# Nanobody substitutions at the surface of a nematode sugar epimerase

The target is dTDP-4-dehydrorhamnose 3,5-epimerase from Rhabditida, and the binder is a 119-residue nanobody (VHH).

Target sequence: MEKYPTVLRRVEPEIETVRGIPDLKIILPKAFPDDRGFFVESYNVEEWETLLGFTEVFKQDNHSYSKFGVIRGLHTQPGMGKLVSVVSGKIFDVAVDVRPGSATFGKWHGIYLDAESKNNFWIPPGFLHGFQCVSEEGAHVTYKCSGVYNPKTEFGVNPFDQEIDVDWPIKEKEKLVISERDTQHGNLGDEKTKELLNTLI

Starting nanobody: QVQLVESGGGLVQAGGSLRLSCAASGITIIKYIMGWYRQAPGKERELVAGILGKRGITYYADSVKGRFTISRDNAKNTVYLQMNSLKPEDTAVYYCAALGKNPSDYDYWGQGTQVTVSS

The site combines a strand segment of the target, G106 to G110, with loop residues around V18–I21, G101–F105, Q162–D165 and N187–D190. Initially, the binder's CDR3 lies against the strand, CDR2 meets target F105, E163 and L188–D190, and framework residues Y37 and L47 cover target A103. Numbering is sequential along each chain and follows no antibody scheme.

All structures and effects on binding described here are computed predictions, not measurements. Each candidate is built from the running best, initially the starting nanobody, and its substitutions are carried forward only if it improves on that design.

## 1. G100E

Under G100E, predicted affinity for the target goes down. The backbone of this CDR3 glycine hydrogen-bonds to target K107, whereas glutamate only grazes the lysine and forms no salt bridge despite its complementary charge. Binder D105 gains a salt bridge to target R19 as binder P103 loses its backbone bond there. The loop appears to shift, sacrificing backbone contacts.

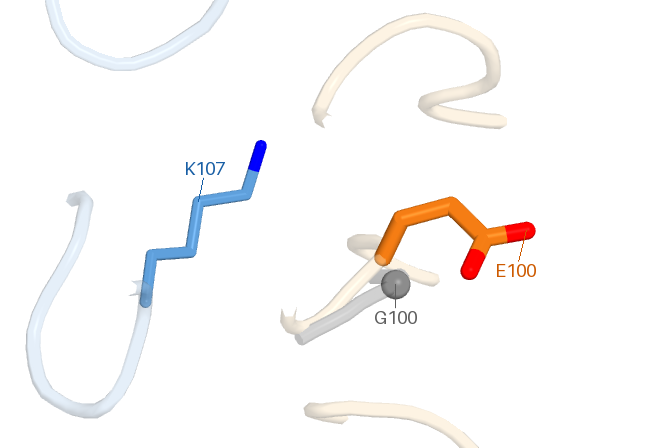
G100E beside target K107, with the old side chain in gray, the new one in orange and target residues in blue. Here and below, any dashes link polar atoms that lie close in one sampled model; the text counts only contacts that most of the models share.

## 2. G53Y, I57N and N102F

In this binder, G53Y, I57N and N102F together sharply reduce predicted binding. The variant cannot be placed reliably on the target. Originally, binder G53 skims target E163, I57 rests against target E163, L188 and G189, and N102 lies against target W108. Crowding by the aromatic rings or loss of isoleucine's nonpolar surface could be responsible, but the effects are not separable.

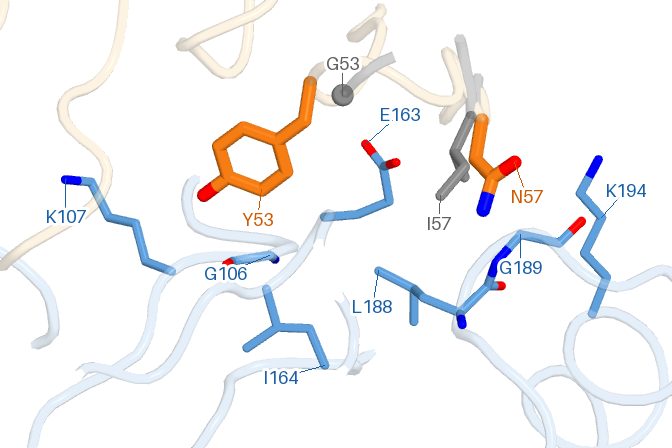
I57N and G53Y laid onto the earlier design's pose, near target G106, K107, E163, L188 and G189.

## 3. N102P and D107E

Against the running best, the N102P/D107E variant loses on predicted affinity. Proline still touches target W108, and glutamate keeps the salt bridge to target K107. Nearby, however, binder G100 loses its hydrogen bond to target K107, and binder K101 loses its bonds to the backbones of target W108 and Q162. Proline's restricted geometry may distort CDR3, although D107E could also contribute.

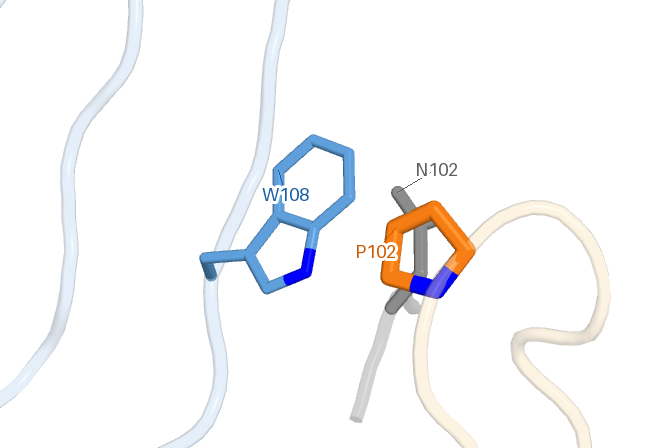
N102P beside target W108.

## 4. R55K, K101N and N102L

With R55K, K101N and N102L, the variant is predicted to bind far less strongly than the running best. Its position on the target is uncertain. The substitutions affect the salt bridge from binder R55 to target D190, the hydrogen bonds from binder K101 to target W108, Q162 and E163, and the contact of binder N102 with target W108. Asparagine probably cannot match lysine's reach, but no substitution is tested alone here.

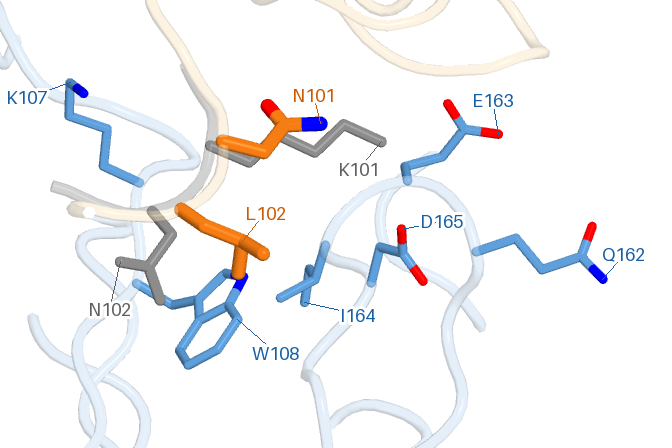
K101N and N102L laid onto the earlier design's pose, near target K107, W108 and Q162–D165.

## 5. R55F

Under R55F, modelled affinity falls. The CDR2 arginine forms a salt bridge with target D190 and sits near another acidic residue, target E163. Phenylalanine supplies bulk without charge or hydrogen-bond donors, and no dependable binding geometry emerges. This single substitution suggests that the polar end of the arginine matters.

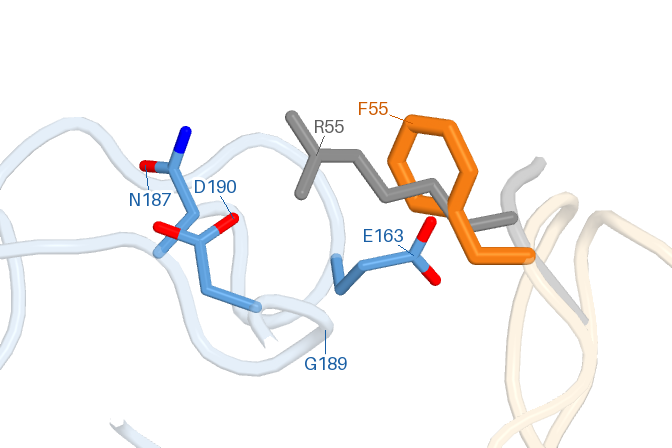
R55F with target E163, N187, G189 and D190.

## 6. G53Q and N102Y

Together, G53Q and N102Y greatly reduce predicted binding. Glutamine adds a side chain where binder G53 lightly touches target E163, and tyrosine enlarges the residue next to target W108. The complex is too uncertain for new contacts to be assigned. As in candidate 2, both positions grow at once, so either may be short of room.

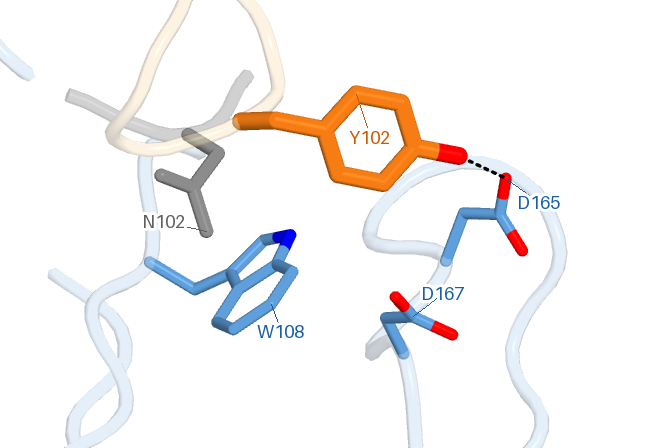
N102Y with target W108, D165 and D167.

## 7. R55I

Against the running best, the R55I variant loses heavily on predicted affinity. Isoleucine is short, branched and nonpolar, so it cannot reproduce the salt bridge to target D190, and the binding arrangement again becomes uncertain. Taken with R55F, this suggests that hydrophobic surface is a poor replacement for charge here.

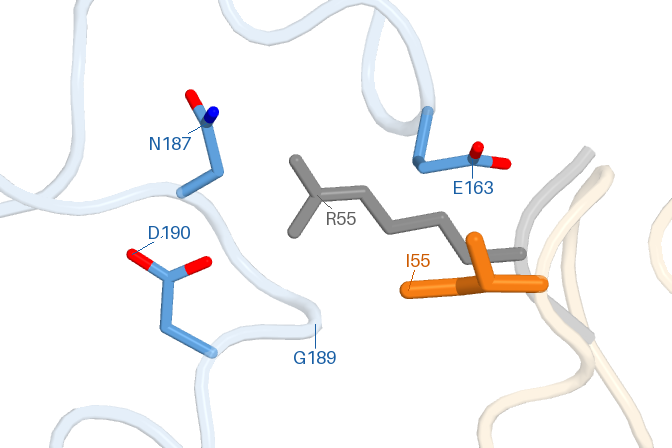
R55I with target E163, N187, G189 and D190.

## 8. Y59H and S104K

The Y59H/S104K variant is predicted to bind far more strongly than the running best. Histidine preserves tyrosine's contact with target F105 using a smaller ring. In CDR3, a serine that only brushes target R19 becomes a lysine that forms a salt bridge with target D167.

Binder R55 and K101 gain hydrogen bonds to target G189 and W108, respectively, while binder K101 releases target Q162 and binder P103 withdraws from target V18 and I21. The new charge pair is a plausible contributor, but neither substitution is isolated. Both are carried forward.

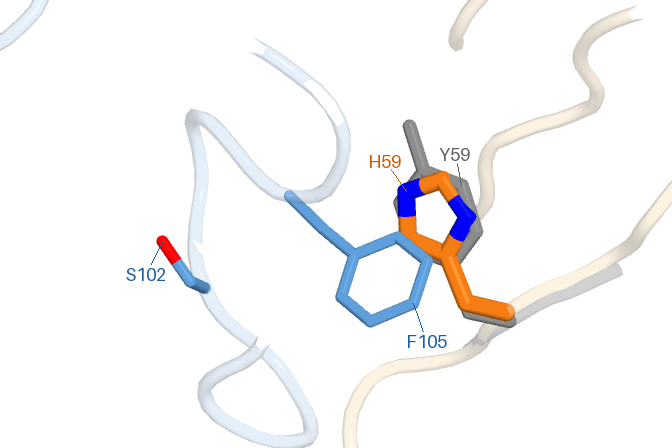
Y59H with target S102 and F105.

## 9. G100R, N102S and P103Y

Under G100R, N102S and P103Y, computed affinity drops steeply. Arginine keeps the backbone bond to target K107, and serine still touches target W108. Tyrosine retains proline's contact with target H109 and makes a backbone-to-backbone bond with target W108. These contacts do not explain the loss, although repulsion between the new arginine and target K107, or strain from the larger side chains, is possible.

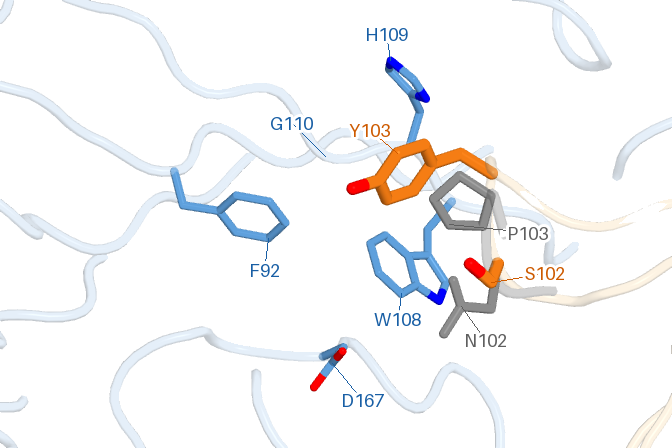
P103Y and N102S with target F92, W108, H109, G110 and D167.

## 10. I33T, K54L and D105H

In this binder, I33T, K54L and D105H markedly weaken predicted binding. No reliable arrangement is found for the complex. Threonine reduces the nonpolar surface with which binder I33 covers target G106 and K107. Leucine removes a positive charge from binder K54, whose backbone bonds to target E163. Binder D105 has no persistent contact, making the other two changes likelier causes, though this is untested.

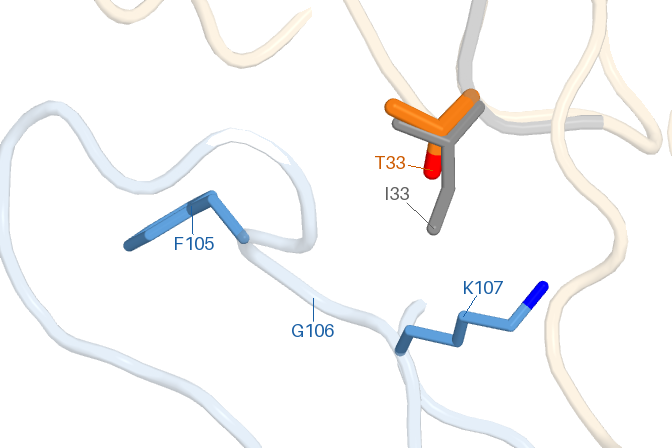
I33T with target F105, G106 and K107.

## 11. K101H and N102F

Compared with the running best, the K101H/N102F variant loses on modelled affinity. Histidine lies against target K107 and W108 and hydrogen-bonds to the latter, but lysine's backbone pairing with W108 and its reach to target E163 disappear. Position 102 moves from target W108 to H109, and binder L99 moves from target K107 to T104. CDR3 seems to slip along the strand, and the replacement contacts apparently fail to compensate.

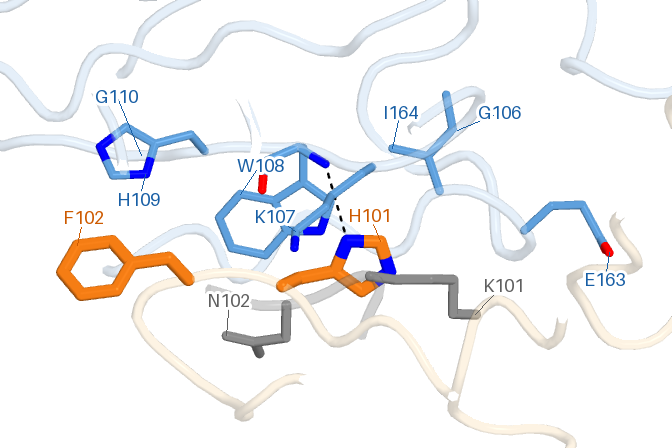
K101H and N102F with target G106–G110, E163 and I164.

## 12. I33M and I57L

With I33M and I57L, the variant is expected to bind much less strongly than the running best. Both substitutions preserve hydrophobicity, yet the binder has no well-defined placement. Binder I33 normally fits against target G106 and K107, and I57 against target E163, L188 and G189. One or both positions may depend on isoleucine's branching close to the backbone, which methionine and leucine lack.

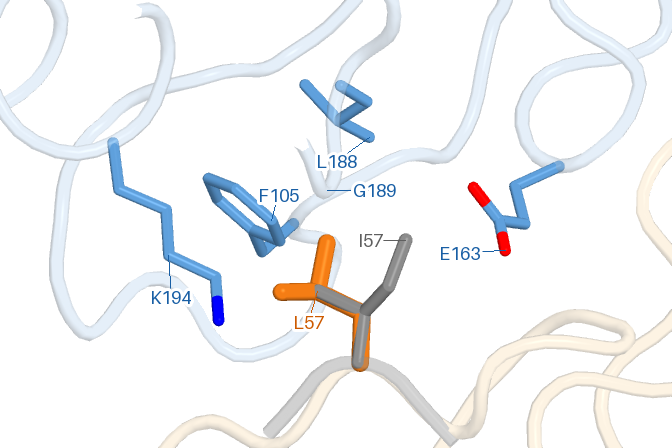
I57L with target F105, E163, L188, G189 and K194.

## 13. P103Q

Under P103Q, predicted affinity goes up. Proline touches target W108 and H109, whereas glutamine stays against H109 and adds a hydrogen bond to it. The gain comes despite the loss of the bonds to target G189 and W108 acquired in candidate 8. The new polar contact may help, as may release from proline's backbone constraint. P103Q enters the running best.

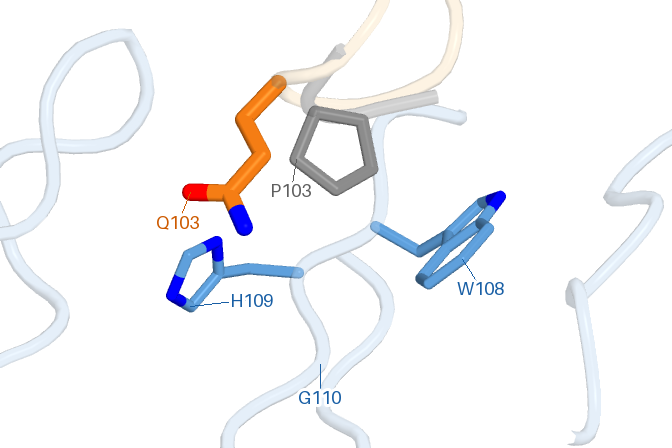
P103Q with target W108, H109 and G110.

## 14. I29L, K54R and Q103A

In this binder, I29L, K54R and Q103A together boost predicted binding. Position 29 makes no lasting target contact before or after, and R54 keeps lysine's backbone bond to target E163. Alanine gives up the hydrogen bond to target H109 but nestles against target G20, I21 and H109 and pairs its backbone with target W108.

A small side chain may let the loop sit closer, although the gain cannot be assigned to Q103A alone. Binder K104 loses its salt bridge to target D167, so that pair appears dispensable in this setting. All three substitutions are retained.

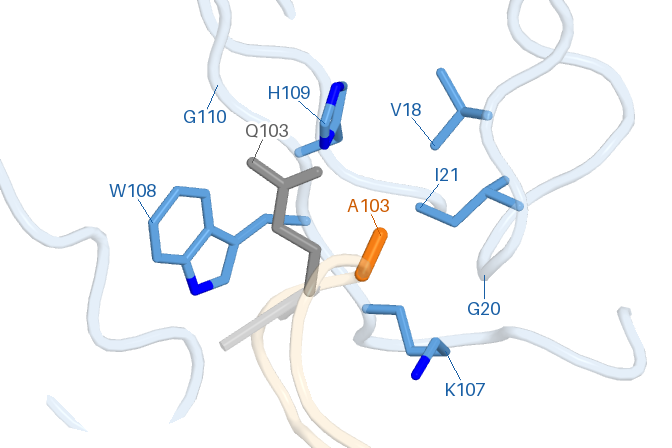
Q103A with target V18, G20, I21 and K107–G110.

## 15. L52S, G100L and K101L

Against the running best, the L52S/G100L/K101L variant loses by a wide margin on predicted affinity. Its placement is unresolved. Serine removes much of the surface with which binder L52 meets target F105 and E163. The leucines fall in the CDR3 segment that bonds to target K107 and W108, and L101 cannot donate lysine's side-chain bond to the backbone of target E163. Both loops may therefore lose their hold.

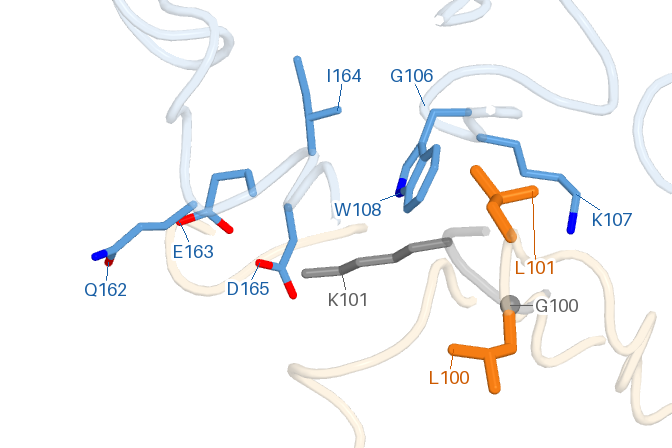
K101L and G100L laid onto the earlier design's pose, near target G106–W108 and Q162–D165.

## 16. R54N, H59I and L99H

The R54N/H59I/L99H variant is modelled to bind far more weakly than the running best. N54 keeps the backbone bond to target E163 and I59 still meets target F105, but H99 largely loses leucine's contact with target K107. Binder G100 also loses its bond to that lysine, and framework Y37 and L47 lose packing against target A103 and G101, respectively. Binder K101 regains a bond to target Q162. Loosening around target K107 may matter, although the cause is not isolated.

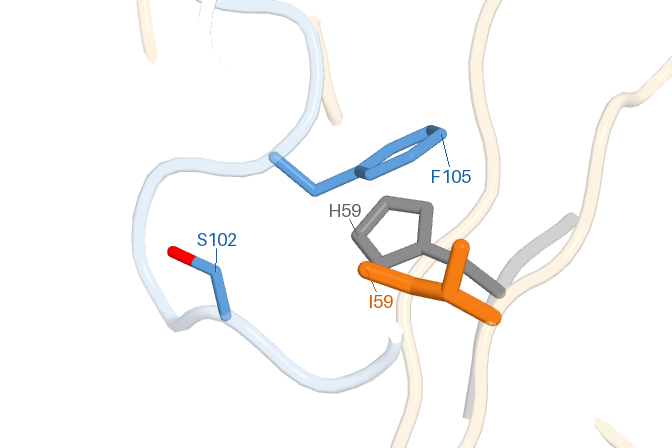
H59I with target S102 and F105.

## 17. G100R and K101G

Under G100R and K101G, expected affinity declines. The backbone bonds to target K107 and W108 both survive, but glycine cannot make lysine's side-chain bond to the backbone of target E163. Moving the positive charge back by one residue does not restore that contact. The lost bond, greater loop flexibility or arginine's proximity to target K107 could each contribute.

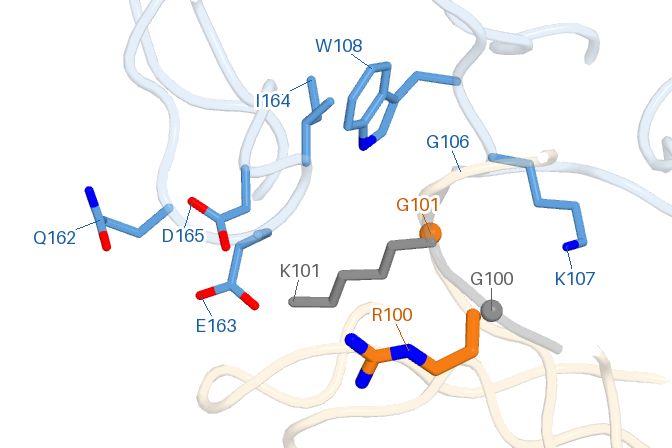
K101G and G100R with target G106–W108 and Q162–D165.

## 18. R55S and H59M

In this binder, R55S and H59M reduce computed binding. Methionine maintains the contact with target F105. Serine hydrogen-bonds to target E163 but lacks arginine's salt bridge to target D190 and its contact with target G189. Binder G53 and R54 gain contacts around target Q162 and E163, while binder I57 leaves target E163 and G189. CDR2 appears to resettle less favorably, consistent with the other losses at position 55, though H59M may share responsibility.

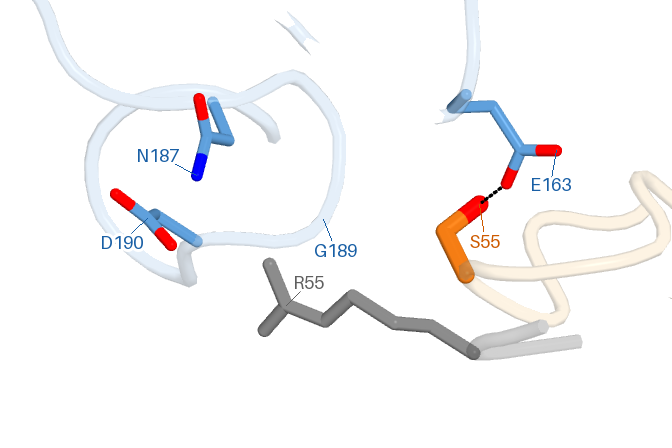
R55S with target E163, N187, G189 and D190.

## The final design and what the target favors

The best design overall is candidate 14, which differs from the start by I29L, K54R, Y59H, P103A and S104K. It is predicted to bind far better than the starting nanobody, and its interface is modelled with confidence.

Final nanobody: QVQLVESGGGLVQAGGSLRLSCAASGITLIKYIMGWYRQAPGKERELVAGILGRRGITHYADSVKGRFTISRDNAKNTVYLQMNSLKPEDTAVYYCAALGKNAKDYDYWGQGTQVTVSS

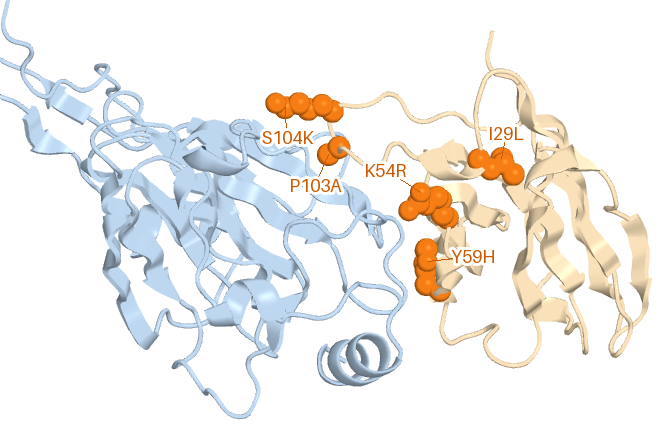
The whole final complex, with the target in pale blue, the binder in pale orange and the side chains that differ from the start as orange spheres.

The predictions favor a CDR3 whose backbone follows the target strand, with binder G100 bonding to target K107 and binder K101 and A103 pairing with target W108. Glycine is preferred at binder position 100, and a long lysine at 101 reaches the backbone of target E163. Binder L99 and D107 give target K107 nonpolar contact and a countercharge. Position 103 can improve on proline, with glutamine or with the alanine that fits against target G20, I21 and H109 in the final design. Binder K104 ends up against target H109, and its benefit is known only in combination with H59.

In CDR2, the predictions favor arginine at 55 opposite target D190, with L52 and H59 against target F105 and I57 beside target L188 and G189. Binder I33 covers target G106 and K107, while framework Y37 and L47 hold the loop around target A103.

The clearest changes to avoid are hydrophobic replacements of binder R55 and glutamate at binder position 100. Enlarging G53, replacing K101 or N102, and reshaping I33 or I57 are also disfavored, although that evidence comes only from combined substitutions.